The target was a DUF4160 domain-containing protein from Hyphomicrobiales.

Target sequence: MPTIAIVDGIRIVIFFNDHDPPHFHGFLAEHRMRIDIAAVRSMDGGGTSAAERKLLAWTQEHRETLLAAWSDAQAGRTPRRIR

Starting minibinder sequence: SKEEIRKELEDMVEYLREMPGMSKEDVIRNLEIMIEMFEADIENGDEDAEGAPDYIEALKELIEELRNA

A model of the two together, with the target as the first chain:
């Protein structure tokens, strides 16, 4: 997967030609999560799990870098990683 | 293992194909980006990138299959 980070076992992925708004996908076992980067909110509409709460805090911390990685991906470039 | 890698990549391709507006060419570009990311890991001397060559091999196979389908 085009993995830009791993956060507490959650694989963070940004895809080329994904639709607006800027967002990333989180994969943890069978769970699939989508986080709106600019709004720092879950896009799935469900309750906030412990994994999603961790992702939201992490997203807030790295918001500008995540937006840059989204821009990289939509331009067809390799998205920058977040360590 | 190579079998686990192949399964992982096939599952991702299926996920991509279900995304609205994701053409076959867009799926291929996502796979090419992954190859570039793995190649950069190798070039930067990340020797803990275990399986990167196996991922690159499987990605190239999947791209070829998609182009011929």
């Amino acid at each position: 997967m085009p993995t830009i980070a791993i956060v507490d076992g959650i694989r963070i992925v940004i895809f080329f030609n994904d639709h607006d708004p800027p967002h990333f996908h989180g994969f943890l076992a069978e769970h699939r999560m989508r986080i709106d980067i600019a709004a720092v909110r879950s896009m799935d509409g469900g309750g906030t799990s412990a994994a999603e709460r961790k992702l939201l805090a992490w997203t807030q911390e790295h918001r500008e870098t995540l937006l840059a990685a989204w821009s990289d991906a939509q331009a067809g470039r390799t998205p920058r990683r977040i360590r | 293992s190579k079998e686990e890698i192949r399964k992982e990549l096939e599952d991702m391709v299926e996920y991509l194909r279900e995304m609205p507006g994701m053409s076959k060419e867009d799926v291929i570009r996502n796979l090419e980006i992954m190859i570039e990311m793995f190649e950069a890991d190798i070039e930067n001397g990340d020797e803990d990138a275990e399986g990167a060559p196996d991922y690159i091999e499987a990605l190239k196979e999947l791209i070829e299959e998609l182009r011929n389908a």

All structures and binding effects described here were predicted by computation, and none was measured experimentally.

## Trial 1

Four replacements were made in the starting binder: Glu8→Phe in helix 1, and Asp26→Asn, Arg29→Met and Asn30→Ile in helix 2. Predicted affinity decreased sharply, and no reliable bound arrangement was obtained. Binder Glu8 had only grazed target Met1, but the other three residues had all rested against target Phe16. They had also formed hydrogen bonds to the target: Asp26 to Asn17, Arg29 to the Gly76 backbone, and Asn30 to the Phe16 backbone. Methionine and isoleucine side chains cannot make equivalent bonds, which may explain the decline, although this trial did not separate the replacements. The starting design remained the current lead.

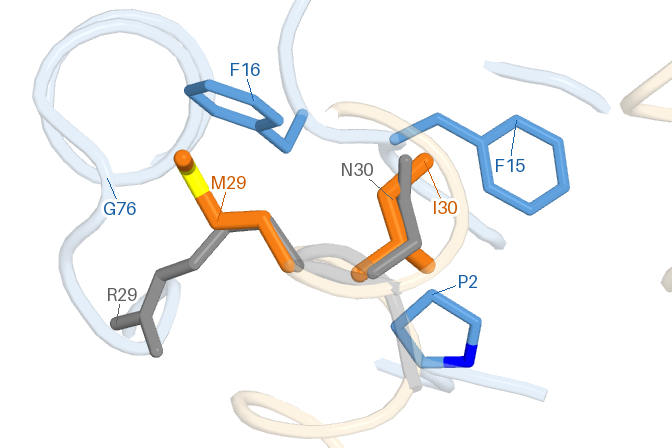
Asn30→Ile and Arg29→Met are overlaid on the earlier pose near target Pro2, Phe15, Phe16 and Gly76, with old side chains gray, new ones orange and target residues blue. Here and below, any dashes link polar atoms that lie close in one sampled model; the text follows the consensus of the predictions, so the two can differ.

## Trial 2

With Glu18→Gly in helix 1, predicted binding was essentially unchanged. Neither residue at this binder position made a persistent contact with the target. Glycine can destabilize a helix, but no such cost was apparent here. The replacement was not carried forward.

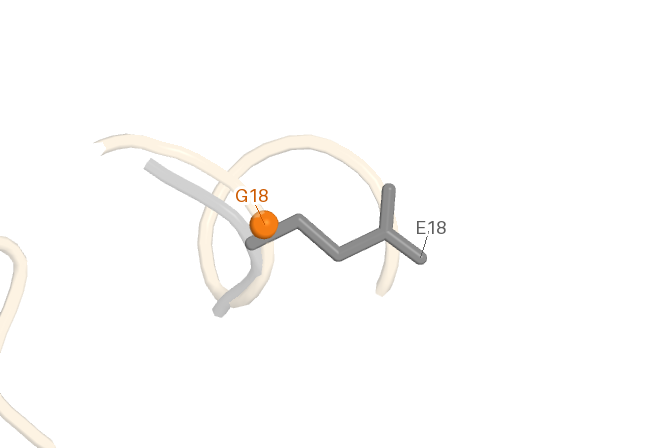
Glu18→Gly is shown with no target residue near enough to be drawn.

## Trial 3

Arg29→Lys, Glu36→Ser and Phe38→Ser in helix 2 were combined with Asp48→Glu in the following loop. The combination was predicted to be advantageous. Binder Lys29 lay against target Phe16 and Gly76, while Ser36 rested on target Thr78, to which Glu36 had been hydrogen-bonded. Position 38 had no lasting target contact before or after.

Unlike the shorter aspartate, binder Glu48 reached the target, lying along Arg81 and forming a salt bridge with Arg83. Unchanged binder residues also gained contacts: Asp46 paired with target Arg83, Ile33 met target Gly76, and Tyr55 hydrogen-bonded to the backbone of target Met1. Better charge pairing with the target's C-terminal arginines may have contributed, but no single replacement could be credited. This variant became the current lead.

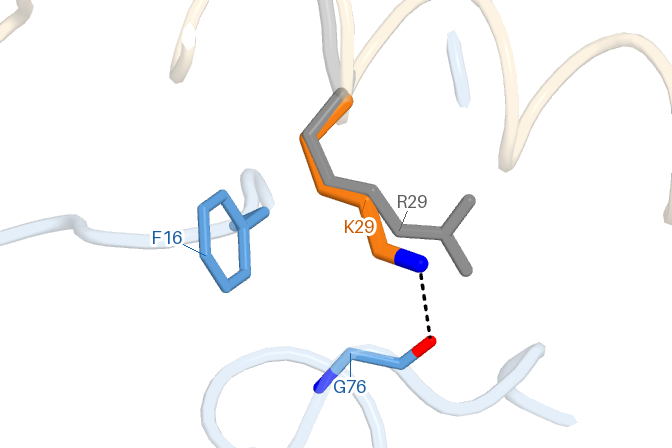
Arg29→Lys is shown beside target Phe16 and Gly76.

## Trial 4

Asn30→Ile, now tested alone in helix 2, was predicted to be severely damaging. The complex could no longer be modelled with confidence. In the current lead, binder Asn30 sat against target Phe15 and Phe16 and hydrogen-bonded to the Phe16 backbone. Those aromatic neighbours might seem to suit a hydrophobic residue, but isoleucine would leave the backbone group without its polar partner and introduce a branched side chain into the site. This replacement could by itself have accounted for the result of trial 1, and it was discarded.

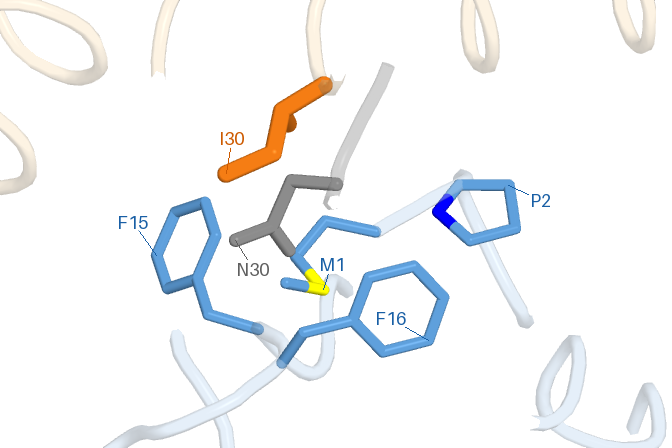
Asn30→Ile is shown with target Met1, Pro2, Phe15 and Phe16.

## Trial 5

Leu16→Met in helix 1 and Glu48→Ser in the loop after helix 2 were tolerated together, with little change in predicted affinity. Binder Met16 preserved the contact that leucine had made with target Phe15, as expected for a hydrophobic residue of similar size. Ser48 lost the contact with target Arg81 and the salt bridge to Arg83. The Glu48 bridge therefore appeared dispensable in this setting, perhaps because binder Asp46 was still available to pair with Arg83. Neither replacement was retained.

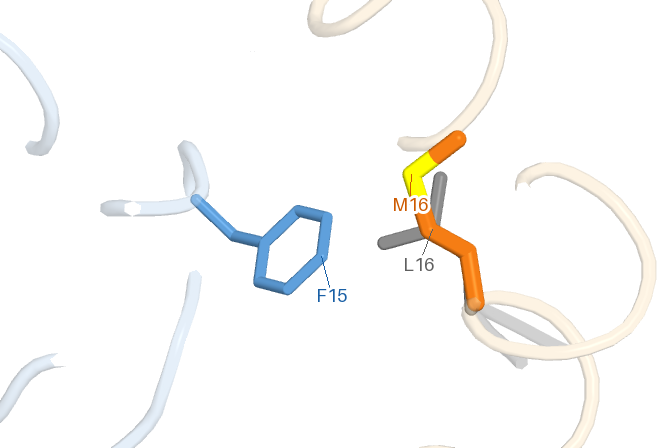
Leu16→Met is shown next to target Phe15.

## Trial 6

The variant carrying Tyr15→His in helix 1 scored below the current lead. Binder Tyr15 had spanned target Phe15, His25, Phe27 and Arg32, with a hydrogen bond to His25. Histidine kept only the Phe15 contact, and a new contact between binder Met22 and target Asn17 did not compensate. The smaller ring was probably too short to reach the strand residues that tyrosine had covered. Tyr15 was kept.

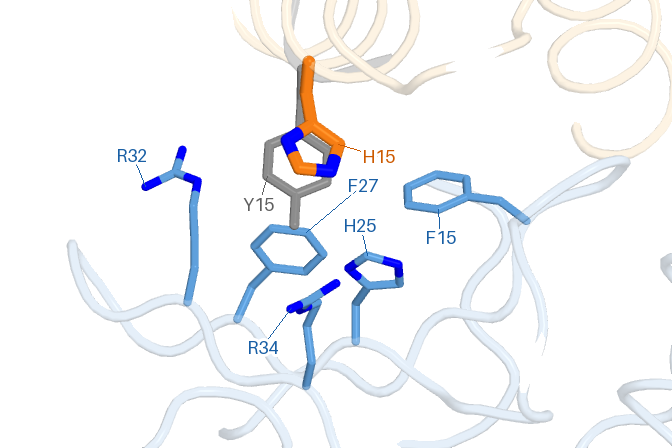
Tyr15→His is shown among target Phe15, His25, Phe27, Arg32 and Arg34.

## Trial 7

This trial combined Pro20→Ser and Gly21→Leu in the loop after helix 1, Glu48→Ile in the next loop, and Tyr55→Phe in helix 3. Predicted affinity was much lower, and the binder had no dependable placement on the target. Previously, binder Pro20 had rested on target His19, and the backbones of Pro20 and Gly21 had hydrogen-bonded to target His19 and Asn17, respectively. Proline and glycine have unusual backbone preferences, so replacing both may have reshaped this loop.

Phe55 also lacked the hydroxyl available for the bond to the target Met1 backbone, and Ile48 could not pair with target Arg83. Trial 5 made that last loss an unlikely sole cause. The current lead was unchanged.

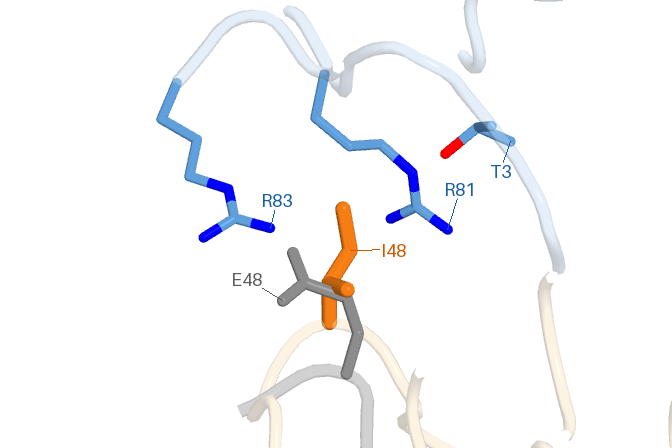
Glu48→Ile is shown near target Thr3, Arg81 and Arg83.

## Trial 8

Tyr15→Trp in helix 1 was introduced with Asn30→Glu, Ile33→Phe and Met37→Leu in helix 2. Predicted binding was greatly reduced, and no credible complex emerged. All four binder positions had been at the interface: Tyr15 and Asn30 around target Phe15, Ile33 against target Phe16 and Gly76, and Met37 against target Pro2, Thr78, Pro79 and Arg81. The larger rings may have crowded the surface, and glutamate could not donate a side-chain hydrogen bond as asparagine can. The individual effects were unresolved, and the set was dropped.

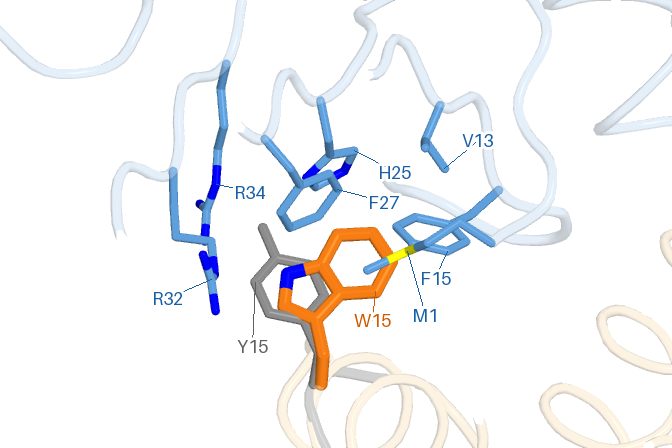
Tyr15→Trp is superimposed on the earlier pose near target residues including Phe15, His25, Phe27 and Arg32.

## Trial 9

Predicted affinity decreased with Glu8→Asp in helix 1 and Asp26→Gly in helix 2. Binder position 8 lost only marginal contacts with target Met1 and Arg11. Asp26 had lain against target Phe16 and Asn17 and hydrogen-bonded to Asn17, whereas glycine merely brushed Phe16. Binder Ile33 also lost contact with target Gly76, although Met22 gained one with target Asn17. Removal of the Asp26 side chain seemed the likelier cause, but it was not tested alone. Both replacements were set aside.

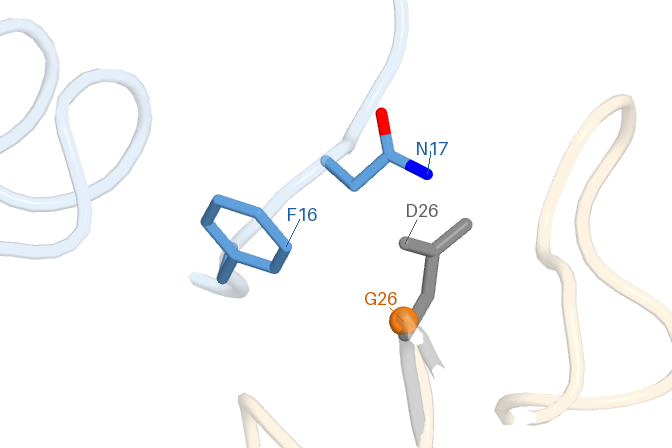
Asp26→Gly is shown beside target Phe16 and Asn17.

## Trial 10

Met12→Phe in helix 1 was predicted to be damaging. Binder Phe12 retained the contacts with target Met1 and Phe15 and added one with Pro2, while binder Ile33 lost touch with target Gly76. The local contacts did not explain the decline. One possibility was that the rigid ring displaced the binder slightly where flexible methionine had fitted. Met12 stayed in the current lead.

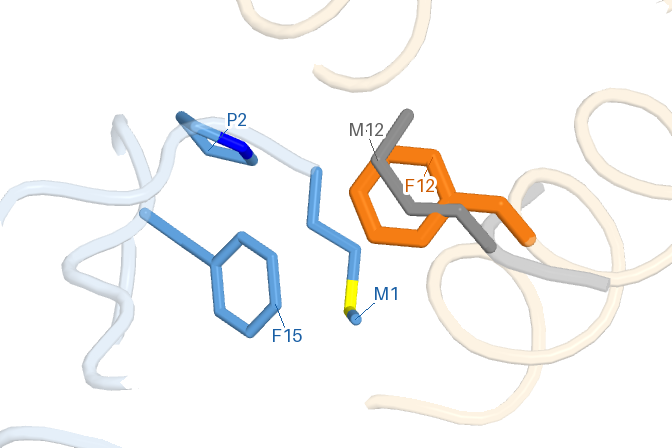
Met12→Phe is shown with target Met1, Pro2 and Phe15.

## Trial 11

After Ala40→Asn in helix 2, predicted binding was improved. Alanine had made no steady target contact, and asparagine only lightly touched target Thr78. However, binder Ser36, one helical turn away, gained a hydrogen bond to Thr78. The benefit may thus have been indirect, with Asn40 helping to settle this polar edge of the interface. The variant became the current lead.

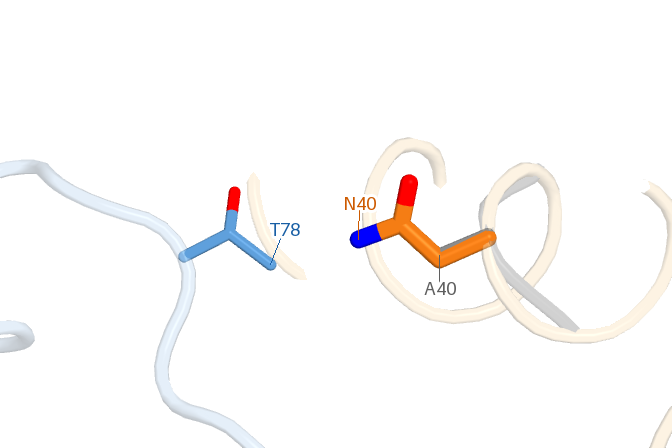
Ala40→Asn is shown near target Thr78.

## Trial 12

Lys29→Pro, Asn30→Ala and Asn40→Asp in helix 2, together with Glu48→Met in the following loop, gave a variant that scored far below the current lead. All three helix positions lost their target contacts, including the hydrogen bonds from binder Lys29 and Asn30 to the backbones of target Gly76 and Phe16. Binder Met48 lay against target Ile4, Ala5 and Arg81, with no salt bridge to Arg83.

The binder also shifted, bringing its Glu4, Lys7 and Glu8 against target Ala29, Glu30 and Phe27, respectively. Binder Tyr15 lost its bond to target His25 and its contact with Phe27, and binder Gly21 lost its bond to target Asn17. A proline within the helix and removal of the Asn30 amide were both plausible causes. None of the replacements was kept.

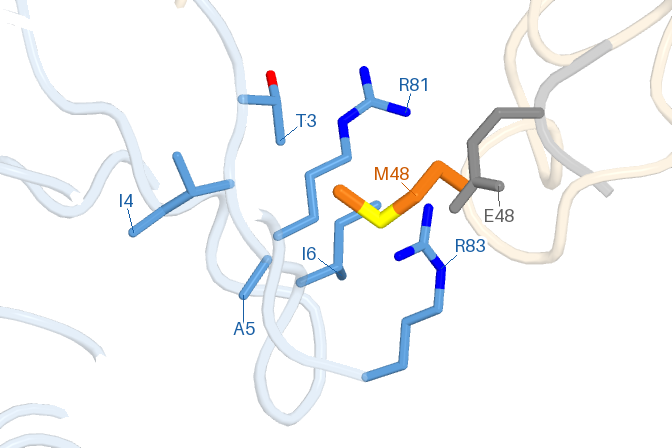
Glu48→Met is shown among target residues including Ile4, Ala5, Arg81 and Arg83.

## Trial 13

The single replacement Met37→His in helix 2 lowered predicted affinity substantially. Binder Met37 had nestled among target Pro2, Ile4, Thr78 and Arg81. Histidine kept the contacts with Ile4, Thr78 and Arg81 and added hydrogen bonds to the backbones of target Thr3 and Pro79. However, the Pro2 contact disappeared, as did the bond from binder Ser36 to target Thr78. The site appeared to prefer a flexible, nonpolar side chain, and the new bonds may not have repaid the cost of burying a polar ring. Met37 was retained.

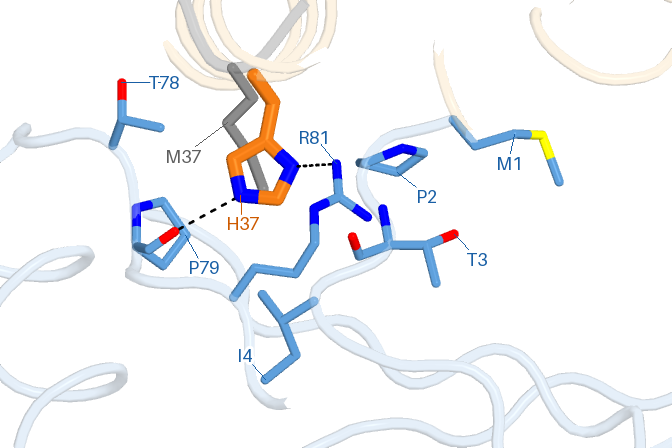
Met37→His is shown with target residues including Pro2, Thr3, Ile4, Thr78, Pro79 and Arg81.

## Trial 14

Predicted binding was reduced by Asp46→Asn and Glu48→Lys, both in the loop after helix 2. Each acidic binder residue had formed a salt bridge with target Arg83. Asn46 made no persistent contact, while Lys48 still lay against target Arg81, placing like charges close together. Since Ser48 had been tolerated in trial 5, the decline probably reflected the loss of both acids, the added repulsion, or a combination. The pair was not adopted.

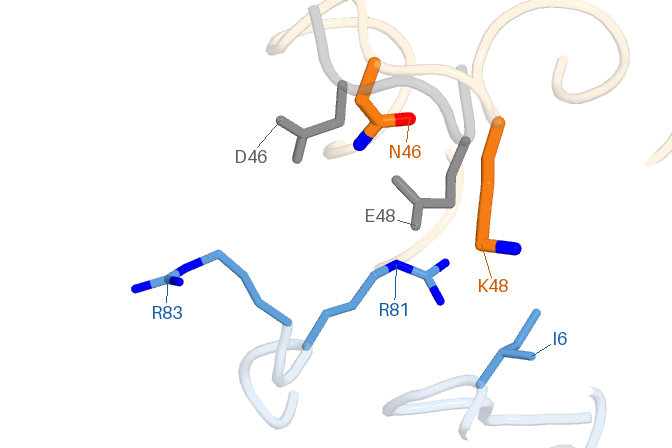
Glu48→Lys and Asp46→Asn are shown near target Ile6, Arg81 and Arg83.

## Trial 15

Lys29→Tyr and Asn30→Lys in helix 2 were accompanied by Asp46→Glu and Glu48→Trp in the following loop. Predicted affinity fell steeply, and the bound position became uncertain. The helix replacements altered the binder residues that had hydrogen-bonded to the target Gly76 and Phe16 backbones. In the loop, Glu46 conserved the negative charge near target Arg83, whereas Trp48 exchanged an acid for a bulky ring. The result matched every other trial that replaced Asn30, though the remaining changes may have contributed. The current lead was kept.

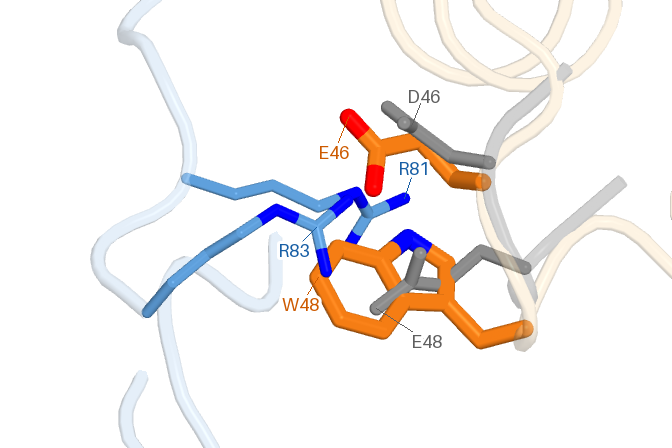
Glu48→Trp and Asp46→Glu are laid over the earlier pose beside target Arg81 and Arg83.

## Trial 16

Asp26→Asn with Lys29→Glu, both in helix 2, was predicted to be strongly damaging. Binder Asn26 lost the hydrogen bond to target Asn17 and scarcely reached target Phe16. Glu29 still rested on Phe16 but no longer contacted or bonded to target Gly76, consistent with a carboxylate being unable to donate a hydrogen bond to a backbone carbonyl.

The disturbance extended to the preceding binder loop, where Gly21 lost its bond to target Asn17 and Met19 moved from target Asp18 toward His25. These polar contacts may have held the region in register even with Asn30 present. Neither replacement was carried forward.

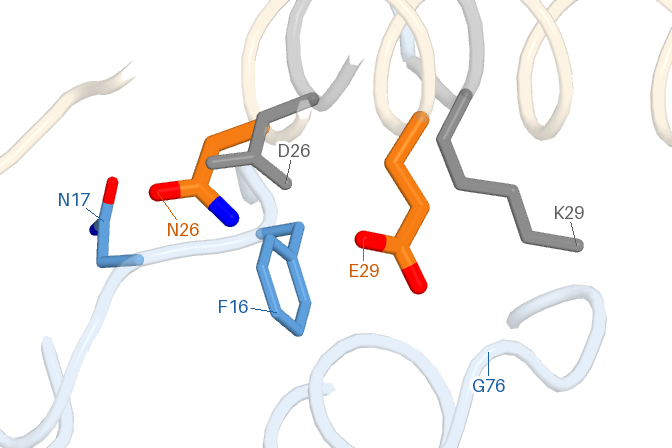
Asp26→Asn and Lys29→Glu are shown with target Phe16, Asn17 and Gly76.

## Trial 17

With Glu25→Ala and Val27→Ile in helix 2, predicted affinity was higher. Neither binder position contacted the target consistently before or after, so the contacts offered no explanation. Alanine favors helices and isoleucine may have filled the binder's interior better, but any stabilization of the neighbouring interface residues remained an inference. Both replacements entered the current lead.

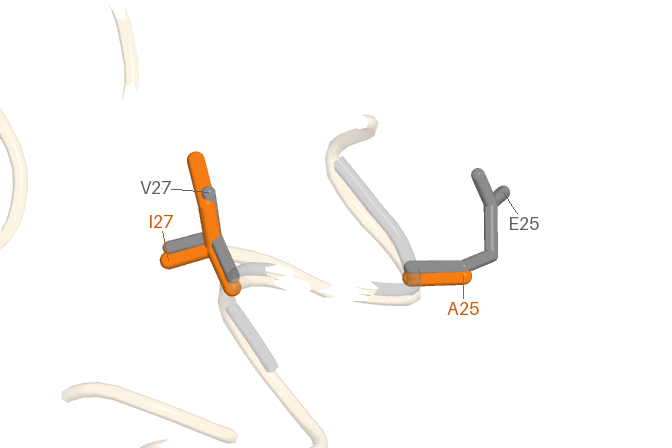
Glu25→Ala and Val27→Ile are shown with no target residue close enough to appear.

## Final design and target preferences

The variant from trial 17 was the best overall. It carried Glu25→Ala, Val27→Ile, Arg29→Lys, Glu36→Ser, Phe38→Ser, Ala40→Asn and Asp48→Glu. Its interface was modelled with confidence, and its predicted affinity was far higher than that of the starting design.

Final sequence: SKEEIRKELEDMVEYLREMPGMSKADIIKNLEIMISMSENDIENGDEEAEGAPDYIEALKELIEELRNA

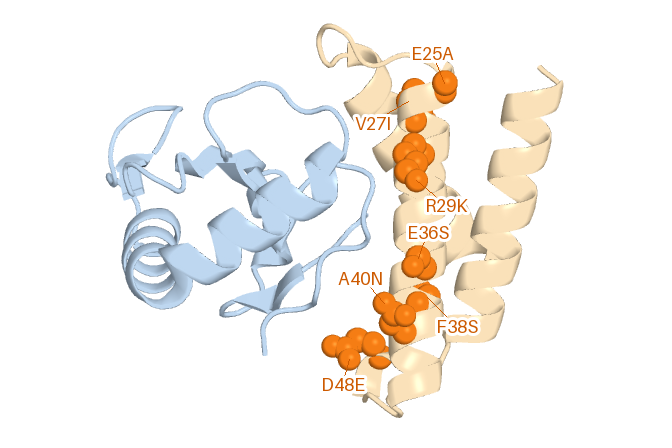
The final complex is shown with the target pale blue, the binder pale orange and the side chains that differ from the start as orange spheres.

The predictions favored a binder that combined nonpolar packing with precisely placed hydrogen bonds around target Phe15, Phe16 and Asn17. Binder position 30 favored asparagine, bonded to the target Phe16 backbone. It was supported by Asp26 and the Gly21 backbone at target Asn17, and by a long hydrogen-bond donor, lysine or arginine, at position 29 facing target Gly76. Tyrosine at binder position 15 reached target His25 and Phe27 where histidine did not.

Flexible methionines were preferred at binder positions 12 and 37, near the target's N-terminus, with Leu16, Met19, Ile33 and Met34 completing the nonpolar surface and Tyr55 bonding to the target Met1 backbone. Small polar residues at binder positions 36 and 40 suited target Thr78. Acidic residues at 41, 46 and 48 complemented target Arg81 and Arg83, although Glu48 appeared dispensable.

The predictions disfavored replacing Asn30, shortening Tyr15, and introducing phenylalanine at position 12 or histidine at position 37. In combinations only, they also disfavored altering Asp26 or the Pro20–Gly21 loop, placing proline or glutamate at position 29, and presenting positive charge to the target's C-terminal arginines.